Designing a minibinder against a methylated-DNA--protein-cysteine methyltransferase

The starting design is a 72-residue helical minibinder that lies across strands and loops near the N-terminus of its target, a Terrabacteria-group methylated-DNA--protein-cysteine methyltransferase. Every structure here is a prediction, and every outcome is inferred from those predictions, never measured.

Target: MTYAAYYFSPLGRIVLMSDGTALTELDFAEGVPKASAVHTQKDLPVFGEVCRWLDVYFAGRDPGALPPLAPHGTAFQQLVWKVLRGIPYGTTTTYGRIAARIAAARGGRMSAQAVGGAVGRNPISILIPCHRVIGADGSLTGYAGGLDKKEYLLELEGAIE

Starting binder: SKERSEEDVYRIMNAFAQSESLEEFLERVEKYNPELLEKARRIYEKFGEKYEKELAYVSNEELFEEFKKELQ

Co-folded model of the target and the binder:
């Protein structure tokens, strides 16, 4: 069963999706309704936790502990997203550094390009902080919601000027 | 002048979006800033029916500007 709720932010309307107990998606839904066979149920406890977290975040503070997350993806994607969750608020890292951490943990080699693919498929924006991953040259490179949103999030956190 | 911060507007918008009744909405607003209760009541009276069914479709900008106007 898939549930939906909405949050309104300085970056536009956000759609939240849940399996009933954990958040599965957080995405920017600028005027395009998710009118599929999902159930709108804004009173789920997880939605309350996420909305309180977002209230603190958009006020420019580190919200701390994450609500329950259950992103769907391959085992490799899950590994990358777990590493992303470890990037501290207000900091950045690079695709190459993430690849190196995964290679060290699993043995063998890991390409920054493969990491970039998984980072780009992150279904839970903001809470899984893919916006904190930048190019080795400091370039923002890309973001699913657009580079203006990535820049906003990094500035809000004090990670860039 | 005493302009309503954008933070206040978004917090009231989200309190409205998360609530299923006037009572629930006002409880959320009170926990955030009880000085906004009268304006919040007027927001619910004015917009409760209009936006209750349409949150999936309403633009962020439309809702923000309507709430900002009422919170001034």
């Amino acid at each position: 069963m898939t549930y939906a709720a909405y949050y309104f932010s300085p970056l536009g309307r956000i759609v939240l999706m849940s399996d009933g107990t954990a958040l599965t998606e957080l995405d920017f839904a600028e005027g395009v309704p998710k009118a599929s066979a999902v159930h709108t149920q804004k009173d789920l406890p997880v939605f309350g936790e996420v909305c309180r977290w977002l209230d603190v975040y958009f006020a420019g503070r580190d919200p701390g502990a994450l609500p329950p997350l259950a992103p769907h993806g391959t085992a490799f994607q899950q590994l990358v997203w777990k590493v992303l969750r470890g990037i501290p608020y207000g900091t950045t890292t690079t695709y190459g550094r993430i690849a190196a951490r995964i290679a060290a943990a699993r043995g063998g080699r890991m390409s920054a390009q493969a990491v970039g693919g998984a980072v780009g498929r992150n279904p839970i924006s903001i809470l899984i902080p893919c916006h904190r991953v930048i190019g080795a040259d400091g370039s923002l490179t890309g973001y699913a919601g657009g580079l203006d949103k990535k820049e906003y999030l990094l500035e809000l956190e004090g990670a860039i000027e | 002048s005493k302009e309503r911060s954008e933070e206040d507007v978004y917090r009231i918008m989200n309190a409205f979006a998360q609530s299923e009744s006037l009572e629930e909405f006002l409880e959320r607003v009170e926990k955030y800033n009880p000085e906004l209760l009268e304006k919040a009541r007027r927001i619910y009276e004015k917009f409760g029916e209009k936006y209750e069914k349409e949150l999936a479709y309403v633009s962020n900008e439309e809702l923000f500007e309507e709430f900002k106007k009422e919170l001034q």

The binder's first helix sets Y10, M13, N14 and A17 against target F8, while R11 forms a salt bridge with target D55. A later binder loop, L55 to V58, hydrogen-bonds through its backbone to target R13 and leads into the fourth helix, where N60 and L63 also meet F8. Each variant is made from, and compared with, the current lead, the best design so far. Changes always refer to the binder.

1. N60T alters a fourth-helix residue that rests on target F8, G12 and R13 and hydrogen-bonds to the S9 backbone. The modelled interface improves, and this becomes the current lead. Threonine stays against target F8 and G12 but now hydrogen-bonds to the R13 backbone and to E30. Its short, hydroxyl-bearing side chain seems well matched to these partners, enough to outweigh lost hydrogen bonds here and at binder Y10 and L55.

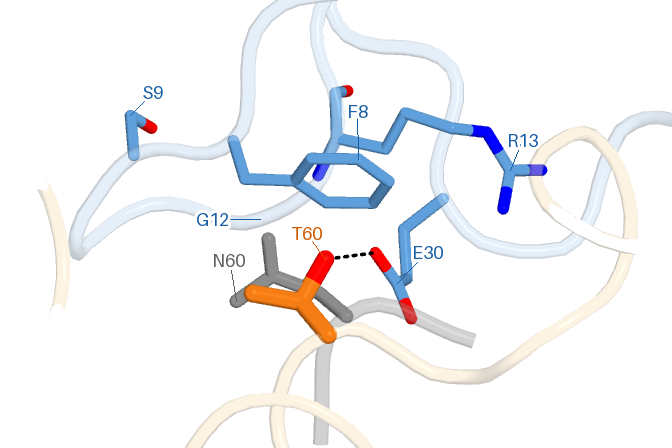
N60T beside target F8, G12, R13 and E30, with the old side chain gray, the new one orange and the target blue. Here and below, any dashes link polar atoms that lie close in one sampled model; the description keeps to bonds found in a majority of the models.

2. R11I/Q18K/A56V changes the salt-bridge partner of target D55, a first-helix glutamine touching target C51, and a loop alanine against target Y6. The variant scores below the lead. I11 still touches D55 but cannot pair with its charge, K18 only grazes C51, and V56 trades Y6 for target K34. Binder A17 and S19 also lose their backbone bonds to target K42. Any of these losses could contribute.

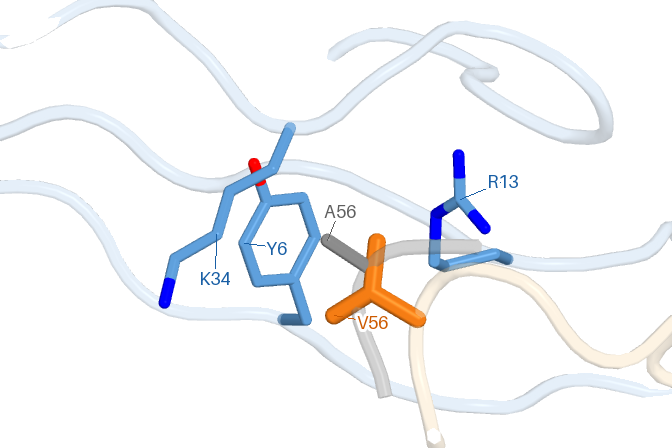
A56V with target Y6, R13 and K34.

3. Y10N replaces the first-helix tyrosine lying over target F8, S9 and P10. The modelled interface deteriorates sharply, and the binder can no longer be placed reliably. Since this change stands alone, the tyrosine clearly matters to the prediction, probably because its broad ring covers a phenylalanine and proline surface that a small amide cannot.

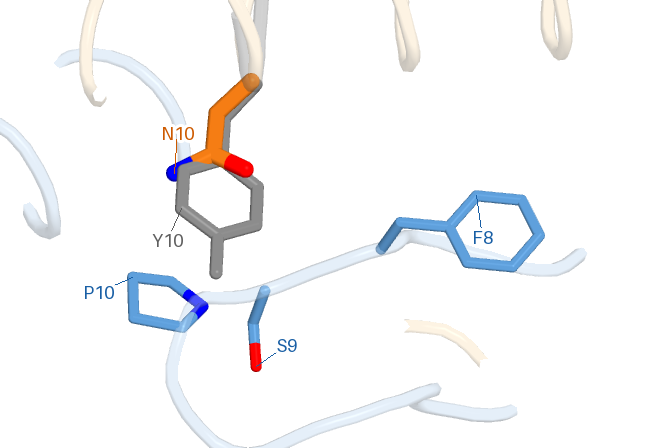
Y10N with target F8, S9 and P10.

4. N14S/E20Q shortens an asparagine that contacts target Y7 and F8 and hydrogen-bonds to the F8 backbone, and neutralizes a loop glutamate brushing target K42. This scores far below the lead. No dependable binding position emerges. I suspect N14S, since serine may not reach that backbone, but the changes are not separated.

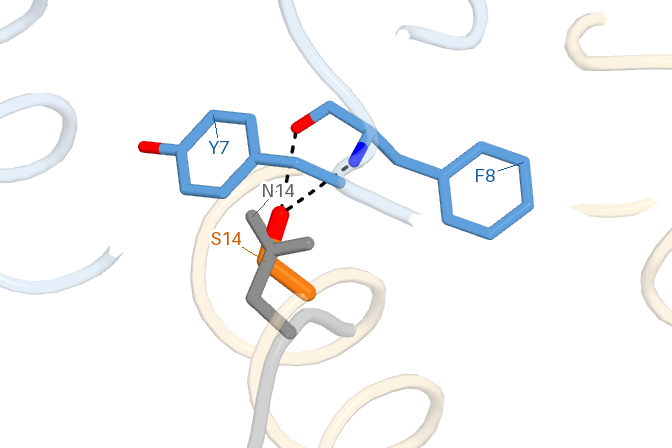
N14S with target Y7 and F8.

5. R11E/L55F/A56V reverses the charge facing target D55 and enlarges the loop residues on target F8 and Y6. A large deterioration follows, leaving the placement uncertain. Glutamate would be expected to repel D55, and the bulkier loop may fit poorly, though neither effect is isolated.

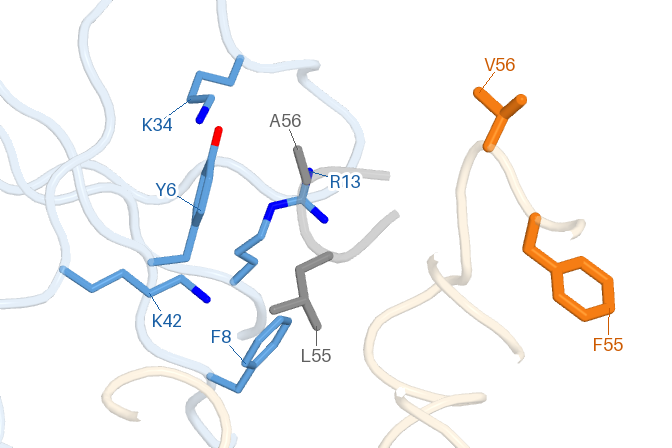
A56V and L55F laid onto the earlier design's pose, with target Y6, F8, R13 and K34.

6. M13L swaps one hydrophobic side chain for another against target F8. It scores level with the lead and is not kept. Leucine makes the same contact, while binder L55 regains its backbone bond to target R13 and binder Y57 leaves target P33. Either side chain appears to supply the nonpolar cover needed here.

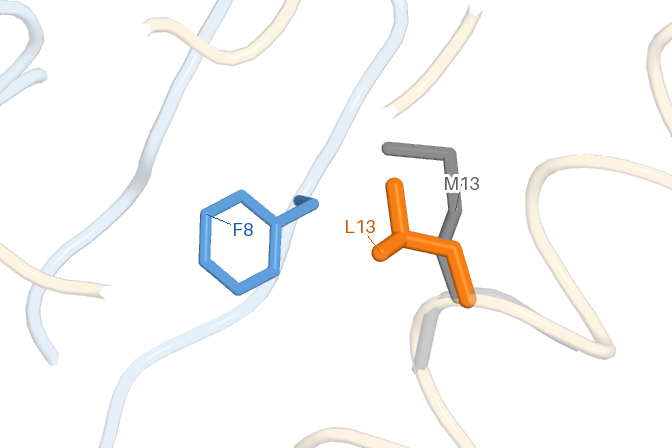
M13L against target F8.

7. Y10A/A56E removes the ring over target F8, S9 and P10 and puts an acid in the loop position against target Y6. The variant falls far below the lead, with no trustworthy arrangement of the two chains. Given variant 3, losing the tyrosine could be enough, so this says little about E56.

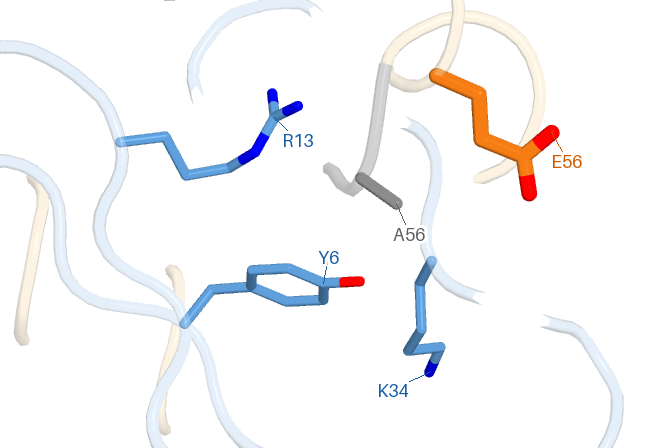
A56E laid onto the earlier design's pose, with target Y6, R13 and K34.

8. R11K/L55R keeps a positive charge opposite target D55 and adds one in place of a leucine on target F8. The modelled interface deteriorates severely. K11 preserves the salt bridge, but R55 finds no stable partner. Binder Q18 and A56 slip off target C51 and Y6, and V58 loses its backbone bond to target R13. The likelier culprit is L55R, which replaces nonpolar packing with charge and may unsettle the loop.

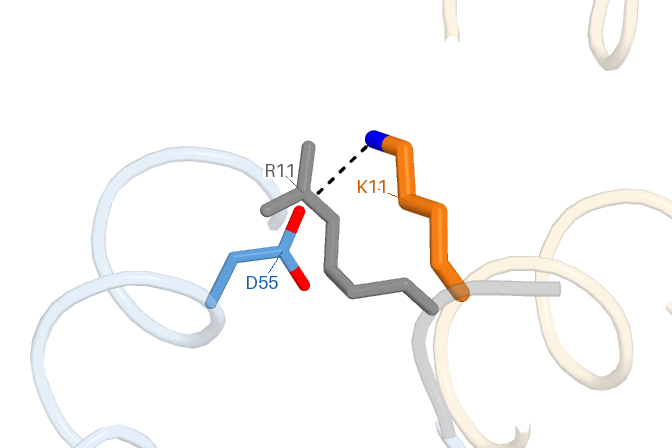
R11K opposite target D55.

9. Y10Q/A17E changes the tyrosine over target F8, S9 and P10, along with an alanine that touches F8 and bonds through its backbone to target K42. It scores far below the lead and yields no convincing complex. Glutamine presumably cannot stand in for the ring, and glutamate may be too large and charged for the alanine's place.

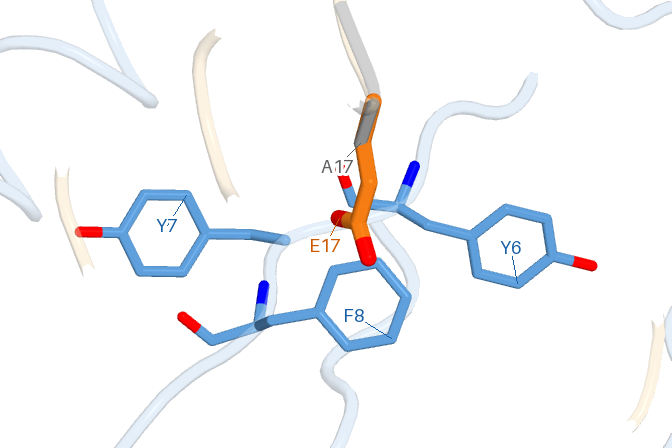
A17E laid onto the earlier design's pose, with target Y6, Y7 and F8.

10. Y10Q/N14L/S59H combines the same tyrosine replacement with changes to the asparagine bonded to the target F8 backbone and a loop serine skimming target E30. Again the deterioration is large and the binder's position unresolved. Leucine cannot form the asparagine's side-chain hydrogen bond, but the missing tyrosine obscures what the other changes cost.

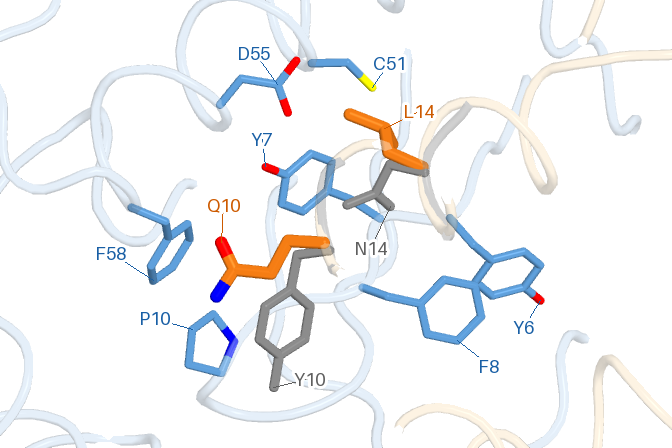
N14L and Y10Q laid onto the earlier design's pose, with target Y7, F8 and P10.

11. E20L/A56P changes the glutamate at the edge of target K42 and the loop alanine that touches target Y6 and bonds to R13. This variant scores above the lead and replaces it. L20 lies against target K42 and D43, without bringing a negative charge near that aspartate. P56 keeps both of the alanine's interactions and may stiffen the loop in a useful shape. Either change, or both, could be responsible.

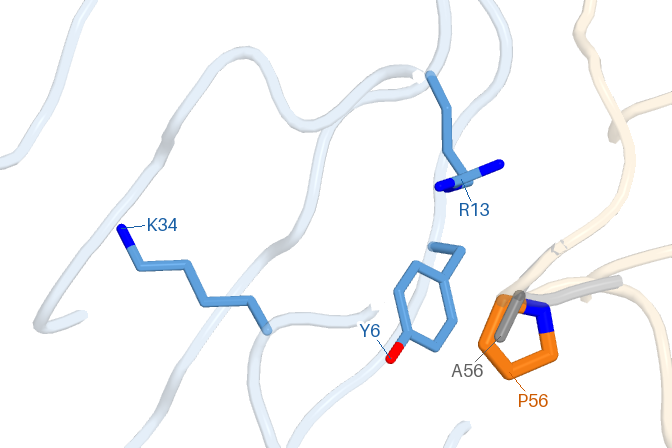
A56P with target Y6, R13 and K34.

12. E7M/L20E/E27K changes a first-helix glutamate grazing target A59, reverts the leucine on target K42 and D43, and reverses a second-helix charge with no steady contact. The result is about even, so the lead stands. M7 settles onto A59, while E20 keeps K42 but sits close to the like-charged D43. A gain and a loss may cancel, or both may be minor.

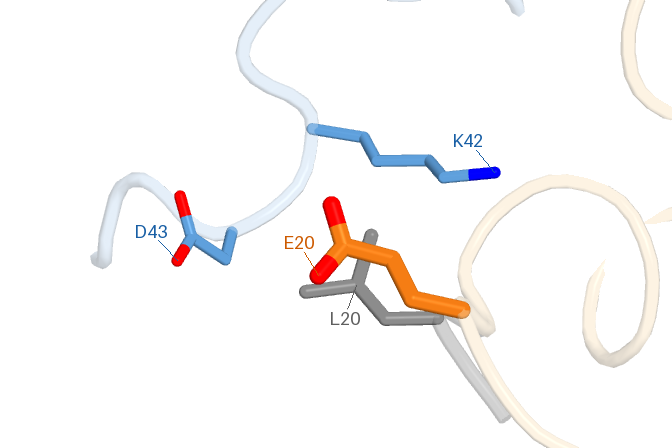
L20E with target K42 and D43.

13. E27K now comes alone, at a second-helix position that makes no lasting target contact. The modelled interface is essentially unchanged, and the change is not kept. Lysine finds no partner either, which suggests it also contributed little to variant 12.

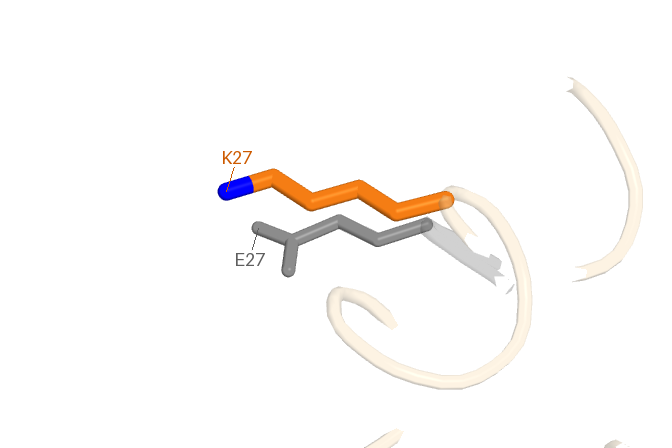
E27K, with no target residue near enough to draw.

14. Q18M replaces the glutamine on target C51 with a nonpolar side chain of similar length. It scores about the same, and the lead stays. Methionine keeps C51 and also reaches target K42 and F47. The chemistry looks suitable, but the extra packing brings no clear predicted benefit.

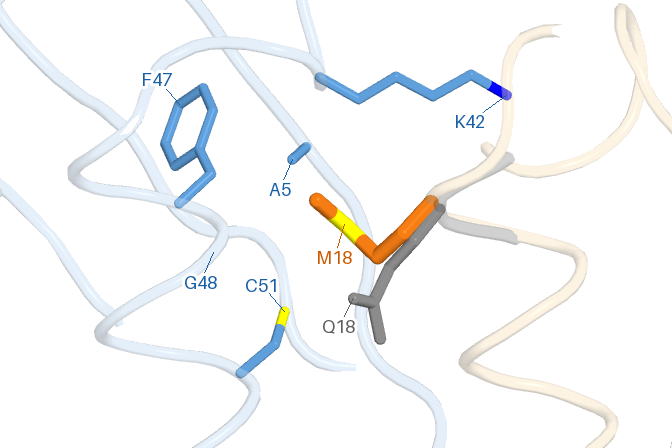
Q18M with target K42, F47 and C51.

15. E7M/K31E/E66D changes the glutamate that skims target A59 and residues in the second and fourth helices that have no regular target contact. The modelled interface improves, and all three changes are carried forward. None of the new side chains holds a steady contact, not even M7, so the contacts do not explain the gain.

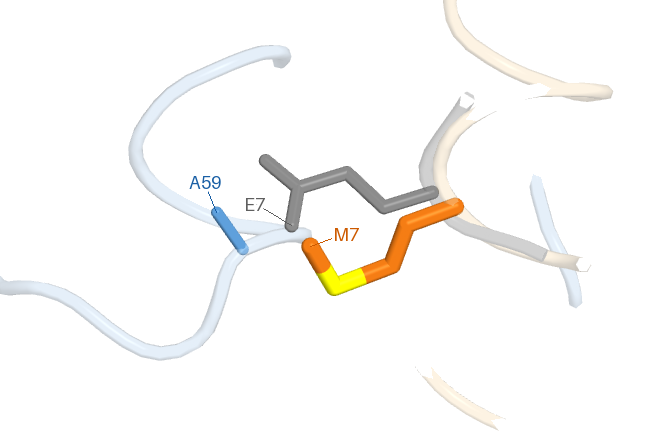
E7M with target A59.

16. P56L/V58G/T60Y changes the loop residues that rest on target Y6 and F8 and bond to R13, plus the threonine bonded to target R13 and E30. It scores far below the lead. L56 keeps its backbone bond but leaves Y6, and G58 loses F8 and hardly meets R13. Y60 packs much as the original asparagine did and bonds to the target S9 backbone, giving up the threonine's hydrogen bonds. Lost packing, a floppier loop and those missing bonds may all contribute.

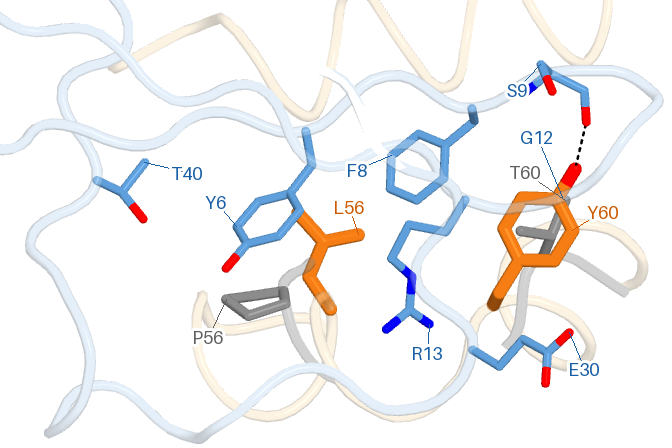
T60Y and P56L with target Y6, F8, S9, R13 and E30.

17. L20I/S59N/T60L alters the leucine on target K42 and D43, the serine lightly touching target R13 and E30, and the threonine bonded to both. The modelled interface deteriorates heavily. I20 only brushes K42, N59 has no stable contact, and L60 retains target F8 and G12 but makes no hydrogen bonds. Binder P56 loses its bond to R13, although Y57 picks up target V32. Removing the threonine hydroxyl is a plausible cause, though not an isolated one.

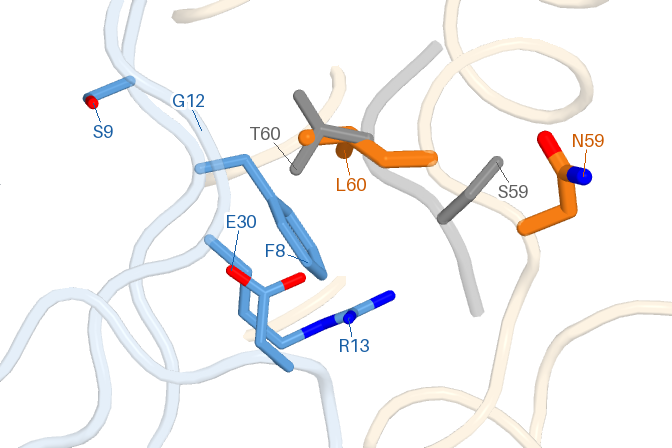
T60L and S59N with target F8, G12, R13 and E30.

The best design is variant 15, carrying E7M/E20L/K31E/A56P/N60T/E66D. It scores far above the start, and its interface is confidently predicted.

Final binder: SKERSEMDVYRIMNAFAQSLSLEEFLERVEEYNPELLEKARRIYEKFGEKYEKELPYVSTEELFEDFKKELQ

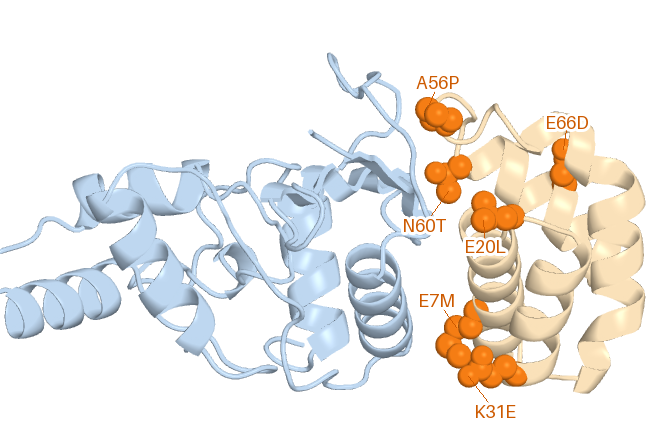
The final complex, target pale blue and binder pale orange, with side chains that differ from the start as orange spheres.

The predictions favor a binder that surrounds target F8 with mostly nonpolar side chains: tyrosine at 10, methionine or leucine at 13, alanine at 17, and L55, V58 and L63. Around that core they favor specific polar partners: threonine at 60 for target E30 and the R13 backbone, asparagine at 14 for the F8 backbone, and a positive charge at 11 for target D55. Proline at 56 and leucine at 20 fit well, although their benefit appears only jointly, while position 18 accepts glutamine or methionine. The firmest evidence, from single changes, supports Y10 and T60, so avoid trading the ring for a small side chain or giving up the threonine's hydrogen bonds. Combined changes argue more tentatively against charge at 17 or 55, an acid at 11, and loop changes that loosen the backbone's hold on target R13.